Biochemist: Which surface does this minibinder cover on the RNA-binding domain of transcription termination factor Rho from Streptobacillus moniliformis?

The target sequence is: LIYSYGELDIINETYGFLRNTPQNIDVYVSNSQIKKFGLRQGDVIVGEVRKPLNDEKNFGLLKLIYVNGEK

The 92-residue starting binder is: MSEKLREKIKKALDKIDETLKNDPAISPKVLKEYEELAEKLLNARLRDALEIALDIFQVVMEPVSEKNQKYVLDQIVEILQLVKEEKEAEAQ

Predicted structure:
């Protein structure tokens, strides 16, 4: 199991990436995950991630563990 | 941070410390880095506490033994949740 965290950067109101991760590899966050959990731009997210598959460049978010909504 | 929040955070930090001390994968250097961050967190302002807790995550989660990963993560998440709850209470 791999754990990561980062700040969510949502792309064009669709999918997003966790930025500034401890592995220095962004974590892909799907549109479905963003909608399901009500995630917003700038949320700090901790979760389980998978390594990039085949030629993918980013980790993928598997399980959301923590969301820090500032304010 | 309130004194009650510090006490709750300290309990979680002590559990992490005990786990790391008994984890054969944890070097003395990693343990020292963790303990310095734990002390820093206990003395922190609330606005800085989240960042320090995430620094702890970065220092400990990769080197900790697989069997201890979930337990240590649960303690870090408890700290993150406590900080979030206190920030929300102060904002109201």
């Amino acid at each position: 199991l791999i754990y990561s965290y980062g700040e969510l950067d949502i792309i064009n109101e669709t999918y997003g990436f966790l930025r500034n991760t401890p592995q220095n590899i962004d974590v892909y966050v799907s549109n479905s995950q963003i909608k399901k959990f009500g995630l917003r731009q700038g949320d700090v997210i901790v979760g389980e991630v998978r390594k990039p598959l085949n030629d993918e460049k980013n980790f993928g978010l598997l399980k959301l563990i923590y969301v820090n909504g500032e304010k | 941070m309130s004194e009650k929040l510090r006490e709750k955070i300290k309990k979680a930090l002590d559990k992490i410390d005990e786990t790391l001390k008994n984890d054969p994968a944890i070097s003395p250097k990693v343990l020292k880095e963790y303990e310095e961050l734990a002390e820093k967190l206990l003395n922190a302002r609330l606005r800085d506490a989240l960042e320090i807790a995430l620094d702890i995550f970065q220092v400990v989660m990769e080197p900790v033994s697989e069997k201890n990963q979930k337990y240590v993560l649960d303690q870090i998440v408890e700290i993150l949740q406590l900080v979030k709850e206190e920030k929300e209470a102060e904002a109201q």

Structural biologist: It covers a patch of strands and adjoining loops bearing the target's Tyr3, Tyr5 and Tyr66. The structures and binding effects we discuss are all computed, not measured. From binder helix 3, Leu54 and Gln58 meet target Tyr5, Phe57 lies across target Tyr3, Ser4 and Tyr5, and Met61 rests on Tyr3. From binder helix 4, Gln69 and Leu73 also meet target Tyr3, while Leu80 and Lys84 lie against target Tyr66.

Biochemist: Call the best binder so far the parent sequence, and compare each step with it. What comes of p.Gln58Lys, p.Gln69Glu and p.Gln81Asn?

Structural biologist: Predicted binding is about the same, so the parent sequence stays. Lys58 loses glutamine's hydrogen bond to target Tyr5, Glu69 still rests on target Tyr3, and Asn81 only grazes target Tyr66. Binder Met61 leaves Tyr3, but new packing by binder Leu50 and Lys84 may compensate.

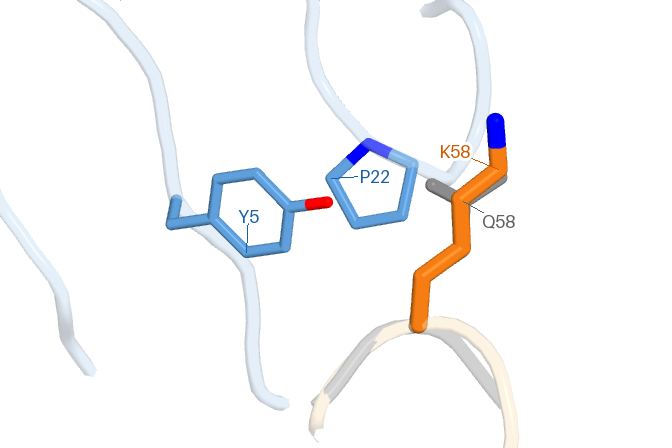
The p.Gln58Lys substitution with target Tyr5 and Pro22, showing the old side chain in gray, the new in orange and target residues in blue. Here and below, any dashes link polar atoms that lie close in one sampled model; the text follows the consensus of the predictions, so the two can differ.

Biochemist: What about p.Leu80Val, p.Lys87Asn and p.Glu88Trp in helix 4?

Structural biologist: They are expected to reduce affinity and are dropped. In the parent sequence, Leu80 lies against target Tyr66 and hydrogen-bonds to it through the backbone, while the other two make little or no contact. A shorter valine may not reach the ring, but the variant has no reliable placement to check.

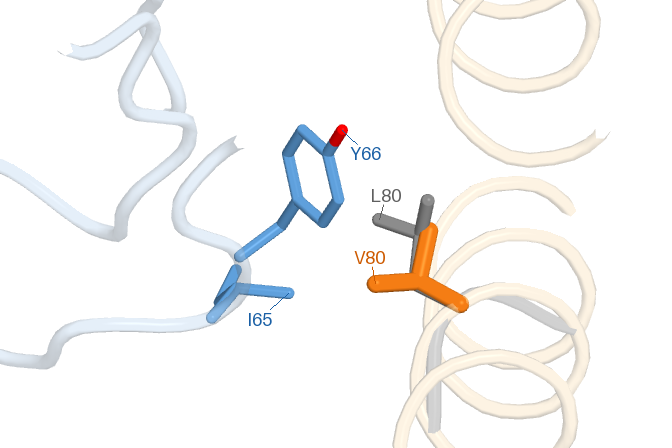
The p.Leu80Val substitution with target Ile65 and Tyr66, the old binder overlaid on the new pose.

Biochemist: And p.Leu73Met alone?

Structural biologist: Predicted binding is weaker, so leucine stays. It sits against target Tyr3, whereas the methionine variant cannot be placed with confidence. Both are hydrophobic, so I infer that the longer, more flexible chain fits poorly.

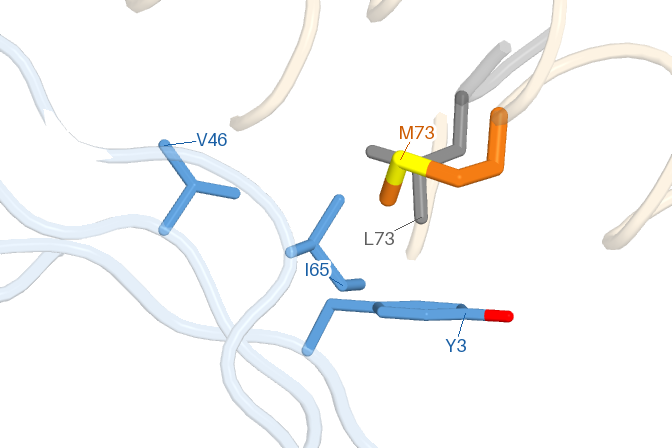
The p.Leu73Met substitution with target Tyr3, Val46 and Ile65.

Biochemist: How do p.Gln58Val, p.Leu73Ile and p.Lys87Arg fare?

Structural biologist: This set is expected to reduce affinity and is not kept. Valine cannot make Gln58's hydrogen bond to target Tyr5, and isoleucine changes the shape facing target Tyr3. With the new arrangement uncertain, no single substitution takes the blame.

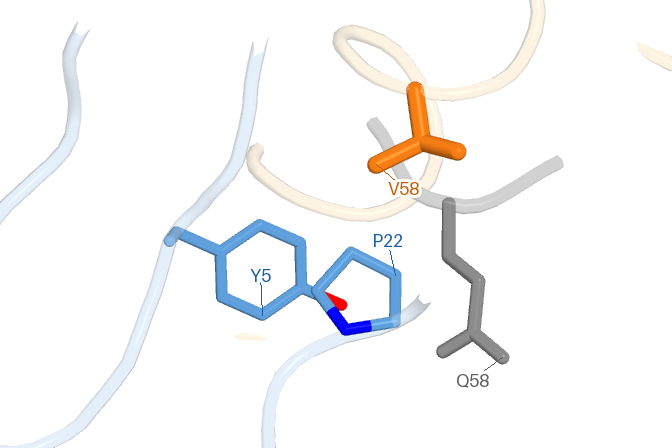
The p.Gln58Val substitution with target Tyr5 and Pro22.

Biochemist: What does p.Leu50Glu do in helix 3?

Structural biologist: Predicted binding is far stronger, and Glu50 enters the parent sequence. Leucine only skims target Val44, Asn68 and Glu70. Glutamate settles against Val44 and hydrogen-bonds to target Tyr66 and Asn68. Its carboxylate can accept bonds from a hydroxyl and an amide, which seems to outweigh the loss of binder Leu80's backbone bond to Tyr66.

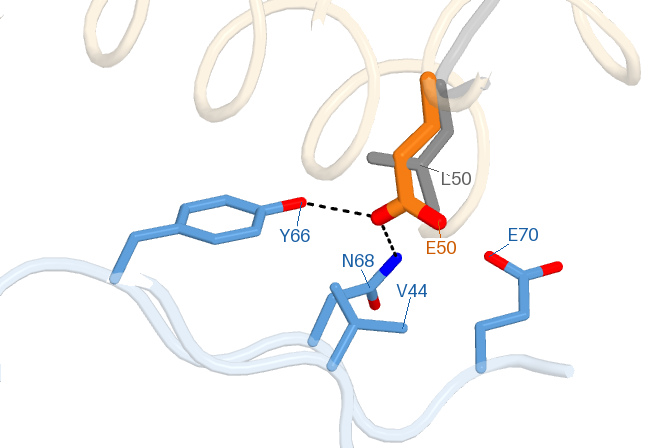
The p.Leu50Glu substitution with target Val44, Tyr66, Asn68 and Glu70.

Biochemist: What follows from p.Phe57His, p.Gln58Ile and p.Glu88Lys?

Structural biologist: They are expected to reduce affinity sharply, so none is retained. Phe57 spans target Tyr3, Ser4, Tyr5 and Pro22, and Gln58 bonds to Tyr5. Smaller, more polar histidine and nonpolar isoleucine plausibly undermine those contacts, though no dependable pose emerges.

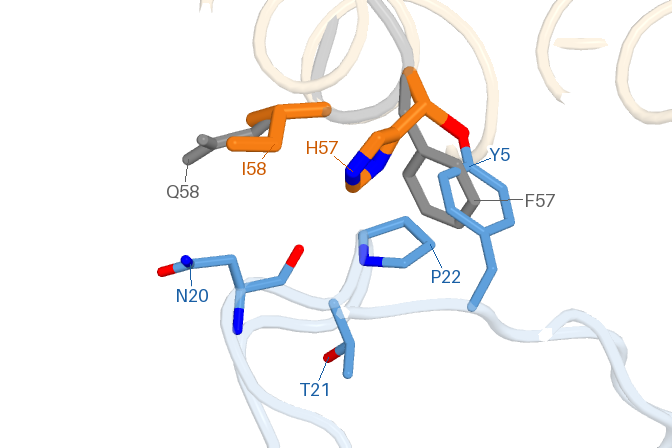
The p.Phe57His and p.Gln58Ile substitutions with target Tyr5, Asn20, Thr21 and Pro22, the old binder overlaid on the new pose.

Biochemist: And p.Glu50Leu, p.Pro63Arg and p.Leu73Ala?

Structural biologist: Predicted binding is far weaker, and the parent sequence stands. Leucine cannot keep Glu50's bonds to target Tyr66 and Asn68, alanine offers target Tyr3 little surface, and replacing proline may loosen a binder loop. Any could matter, and the binder's position is unresolved.

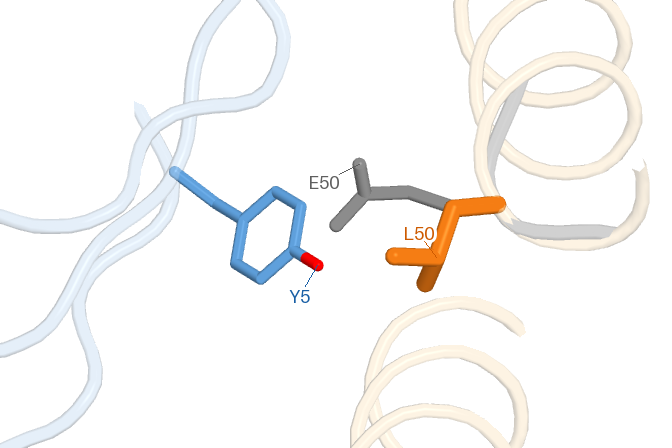
The p.Glu50Leu substitution with target Tyr5, the old binder overlaid on the new pose.

Biochemist: How does p.Gln58Lys do with p.Leu73Val?

Structural biologist: Expected affinity hardly moves, so the pair is not adopted. Lys58 gives up the bond to target Tyr5, while Val73 maintains contact with target Tyr3. Gains elsewhere, including a salt bridge from binder Lys87 to target Glu70, may offset losses such as binder Leu54's backbone bond to Tyr5.

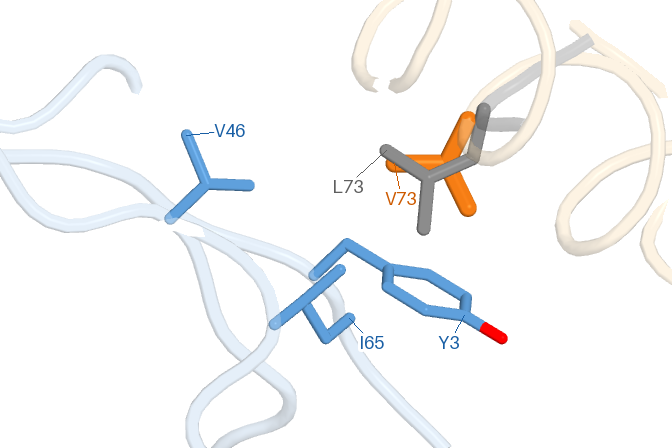
The p.Leu73Val substitution with target Tyr3, Val46 and Ile65.

Biochemist: What about p.Glu62Met, in the loop between helices 3 and 4?

Structural biologist: Predicted binding is essentially unchanged, as is the parent sequence. Glutamate has no lasting target contact, and methionine merely brushes target Pro22 and Gln23, apparently too lightly to matter.

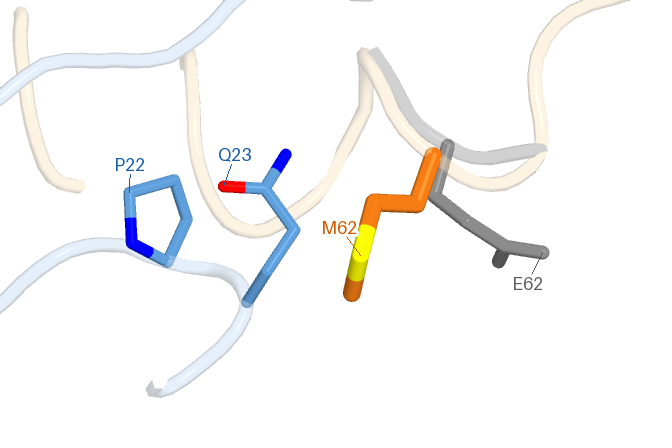
The p.Glu62Met substitution with target Pro22 and Gln23.

Biochemist: And p.Lys70Glu with p.Asp74Glu in helix 4?

Structural biologist: The pair is expected to reduce affinity and is set aside. Position 70 grazes target Tyr3 before and after, and position 74 has no steady partner either way. The contacts do not explain this result.

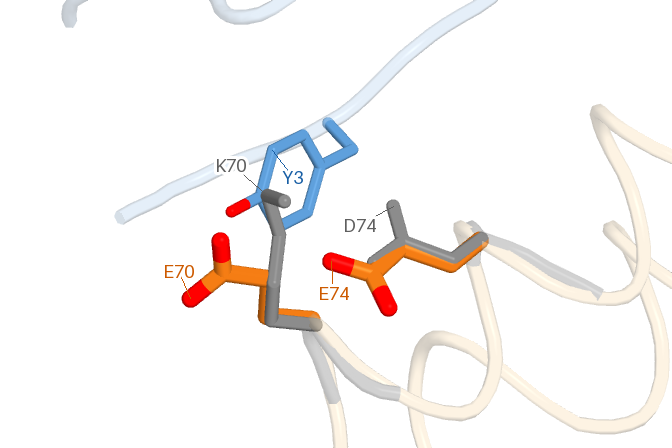
The p.Lys70Glu and p.Asp74Glu substitutions with target Tyr3.

Biochemist: What happens with p.Leu54Met and p.Leu73Met?

Structural biologist: Predicted binding is much weaker, so both leucines remain. They rest on target Tyr5 and Tyr3 respectively, and the variant has no trustworthy pose. Met73 is unfavorable alone; Met54 may add to the cost, but the parent sequence differs between those steps.

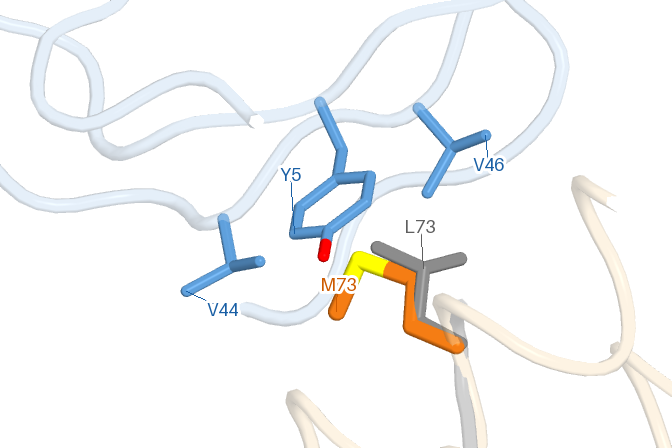
The p.Leu73Met substitution with target Tyr5, Val44 and Val46, the old binder overlaid on the new pose.

Biochemist: How about p.Glu51Arg with p.Glu62Met?

Structural biologist: Together they are expected to enhance affinity, and both join the parent sequence. In helix 3, Glu51 has no stable target partner, whereas the longer arginine hydrogen-bonds to target Tyr5. Met62 again brushes target Pro22 and Gln23. Since it changes little alone, Arg51 probably supplies the gain.

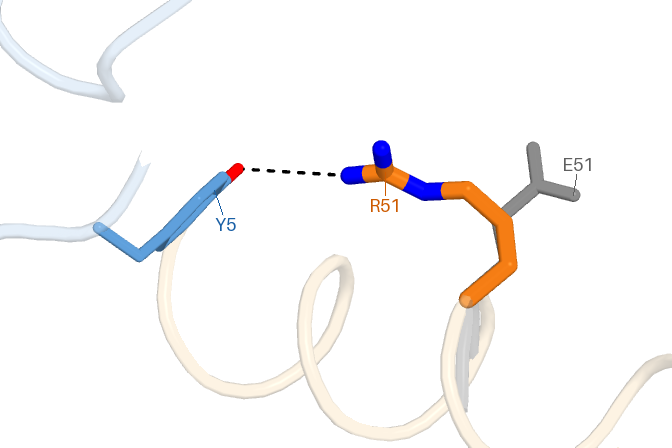
The p.Glu51Arg substitution with target Tyr5.

Biochemist: What do p.Arg51Tyr, p.Phe57Trp and p.Leu80Lys do?

Structural biologist: A large drop in affinity is predicted, and they are discarded. Arginine's bond to target Tyr5 is removed, tryptophan may be too bulky for Phe57's place, and lysine brings a charge where Leu80 covers target Tyr66. These remain possibilities, since the modelled complex is unreliable.

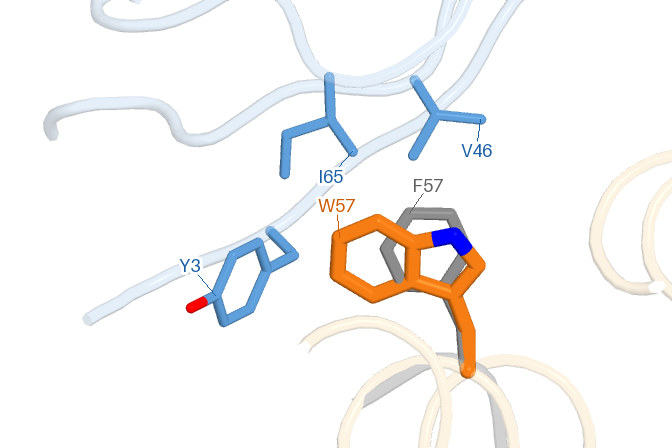
The p.Phe57Trp substitution with target Tyr3, Val46 and Ile65, the old binder overlaid on the new pose.

Biochemist: And p.Lys4Glu, p.Leu73Ile and p.Gln81Asn?

Structural biologist: Predicted binding stays level, so none carries forward. Binder position 4, in helix 1, makes no steady contact, Ile73 keeps leucine's packing against target Tyr3, and Asn81 skims target Tyr66. Binder Met61 and Met62 gain contact with target Leu1, without evident net benefit.

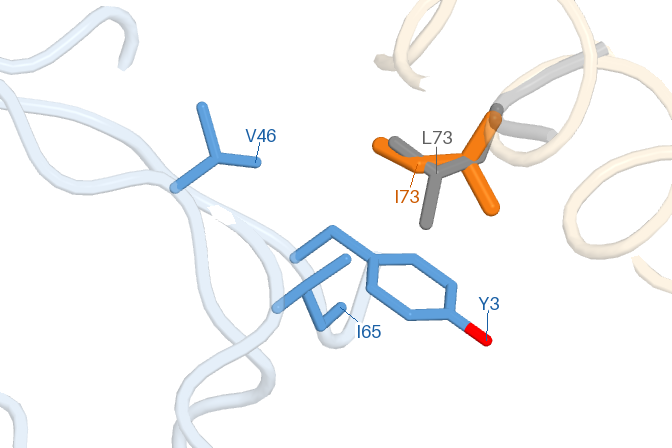
The p.Leu73Ile substitution with target Tyr3, Val46 and Ile65.

Biochemist: What does p.Leu73Val do by itself?

Structural biologist: No real change in affinity is expected, and the parent sequence holds. Valine still meets target Tyr3, now joined by binder Met61 and Gln69, while binder Glu50 loses its packing against target Val44. Neighbors may make up for the smaller side chain.

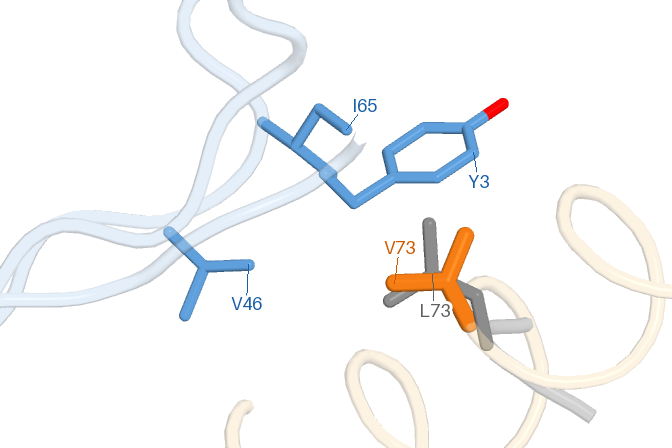
The p.Leu73Val substitution with target Tyr3, Val46 and Ile65.

Biochemist: What about p.Gln58Lys, p.Leu73Val and p.Glu90Ala together?

Structural biologist: Predicted binding is slightly stronger, making this the parent sequence. Lys58 loses the bond to target Tyr5 but stays against target Pro22. Binder Met61 and Gln69 join Val73 on target Tyr3, and binder Lys87 leans on target Glu70. Position 90 in helix 4 has no steady contact before or after. The small gain cannot be assigned to one substitution.

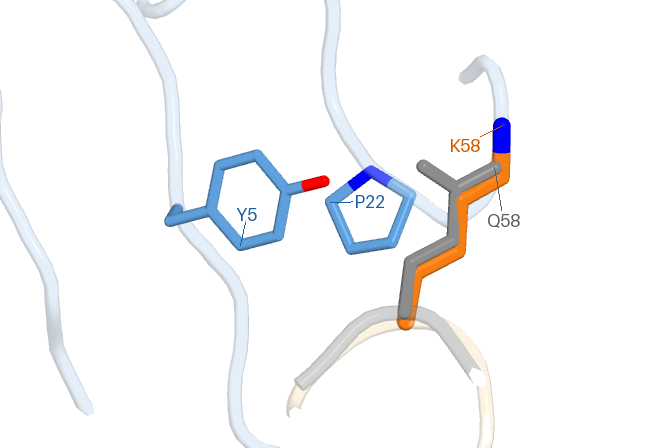
The p.Gln58Lys substitution with target Tyr5 and Pro22.

Biochemist: How do p.Glu50Ile, p.Lys58Tyr and p.Val73Ile compare?

Structural biologist: They are expected to reduce affinity greatly and are left out. Ile50 cannot make glutamate's bonds to target Tyr66 and Asn68, and Tyr58 may crowd target Pro22. Ile73 is tolerated in an earlier step, so I suspect the other two, though the pose is uncertain.

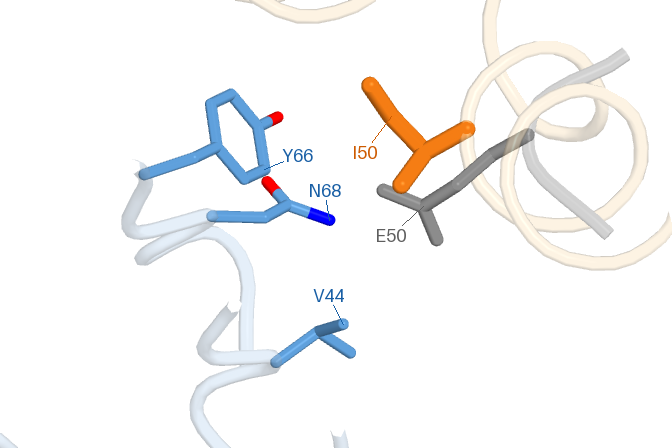
The p.Glu50Ile substitution with target Val44, Tyr66 and Asn68.

Biochemist: And p.Glu7Lys, p.Gln69Lys and p.Gln81Asn?

Structural biologist: Predicted binding is far weaker, leaving the parent sequence in place. Lys69 may disturb glutamine's packing against target Tyr3. Binder Glu7, in helix 1, has no steady target contact, but reversing its charge could act indirectly. Asn81 appears in neutral steps and seems less suspect. No convincing pose is available to settle it.

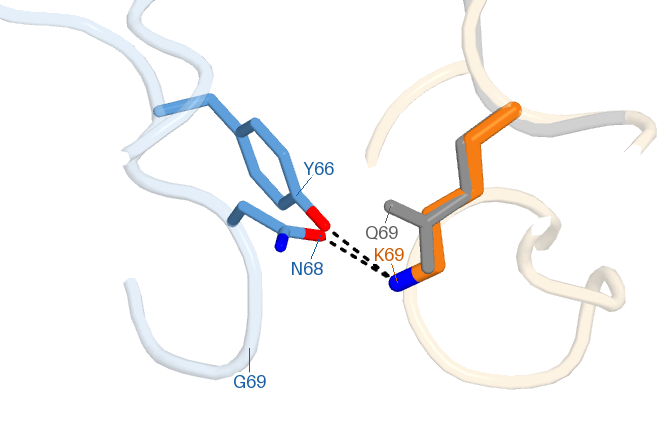
The p.Gln69Lys substitution with target Tyr66, Asn68 and Gly69, the old binder overlaid on the new pose.

Biochemist: Which design is best overall?

Structural biologist: The one carrying p.Leu50Glu, p.Glu51Arg, p.Gln58Lys, p.Glu62Met, p.Leu73Val and p.Glu90Ala. Its predicted binding is far stronger than the starting binder's, and its interface is modelled with confidence.

Its sequence is: MSEKLREKIKKALDKIDETLKNDPAISPKVLKEYEELAEKLLNARLRDAERIALDIFKVVMMPVSEKNQKYVVDQIVEILQLVKEEKEAAAQ

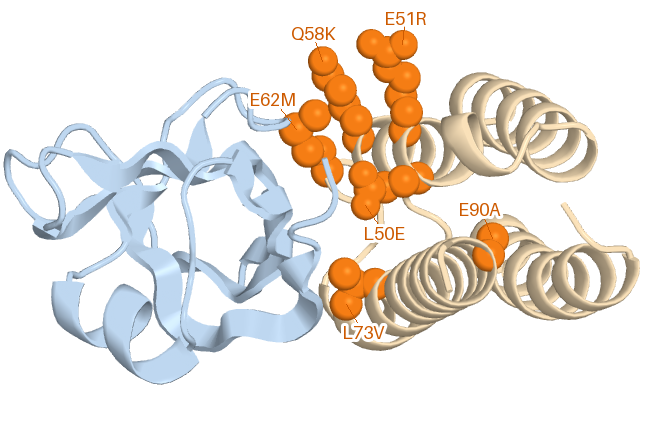
The whole final complex, with the target pale blue, the binder pale orange and side chains that differ from the start as orange spheres.

Biochemist: So what does this target want from a binder?

Structural biologist: The predictions favor hydrophobic cover for its tyrosines, with well-placed polar partners. Binder Leu54 and Phe57 cover target Tyr5; binder Phe57, Met61, Gln69 and Val73 surround target Tyr3; and binder Val77 and Leu80 cover target Tyr66. Beside them, binder Lys84 bonds to the backbone of target Val67, and binder Lys87 meets target Glu70.

The clearest preference is glutamate at binder position 50, bonding to target Tyr66 and Asn68. Arginine at 51 also appears favored, although its bond to target Tyr5 is not among the final model's main contacts. Position 73 accepts branched leucine, valine or isoleucine, and 58 accepts glutamine or lysine. The predictions disfavor methionine at 73 and hydrophobic replacements for Glu50. Less certainly, because the substitutions come in groups, they argue against histidine or tryptophan at 57, valine or lysine at 80, and lysine at 69.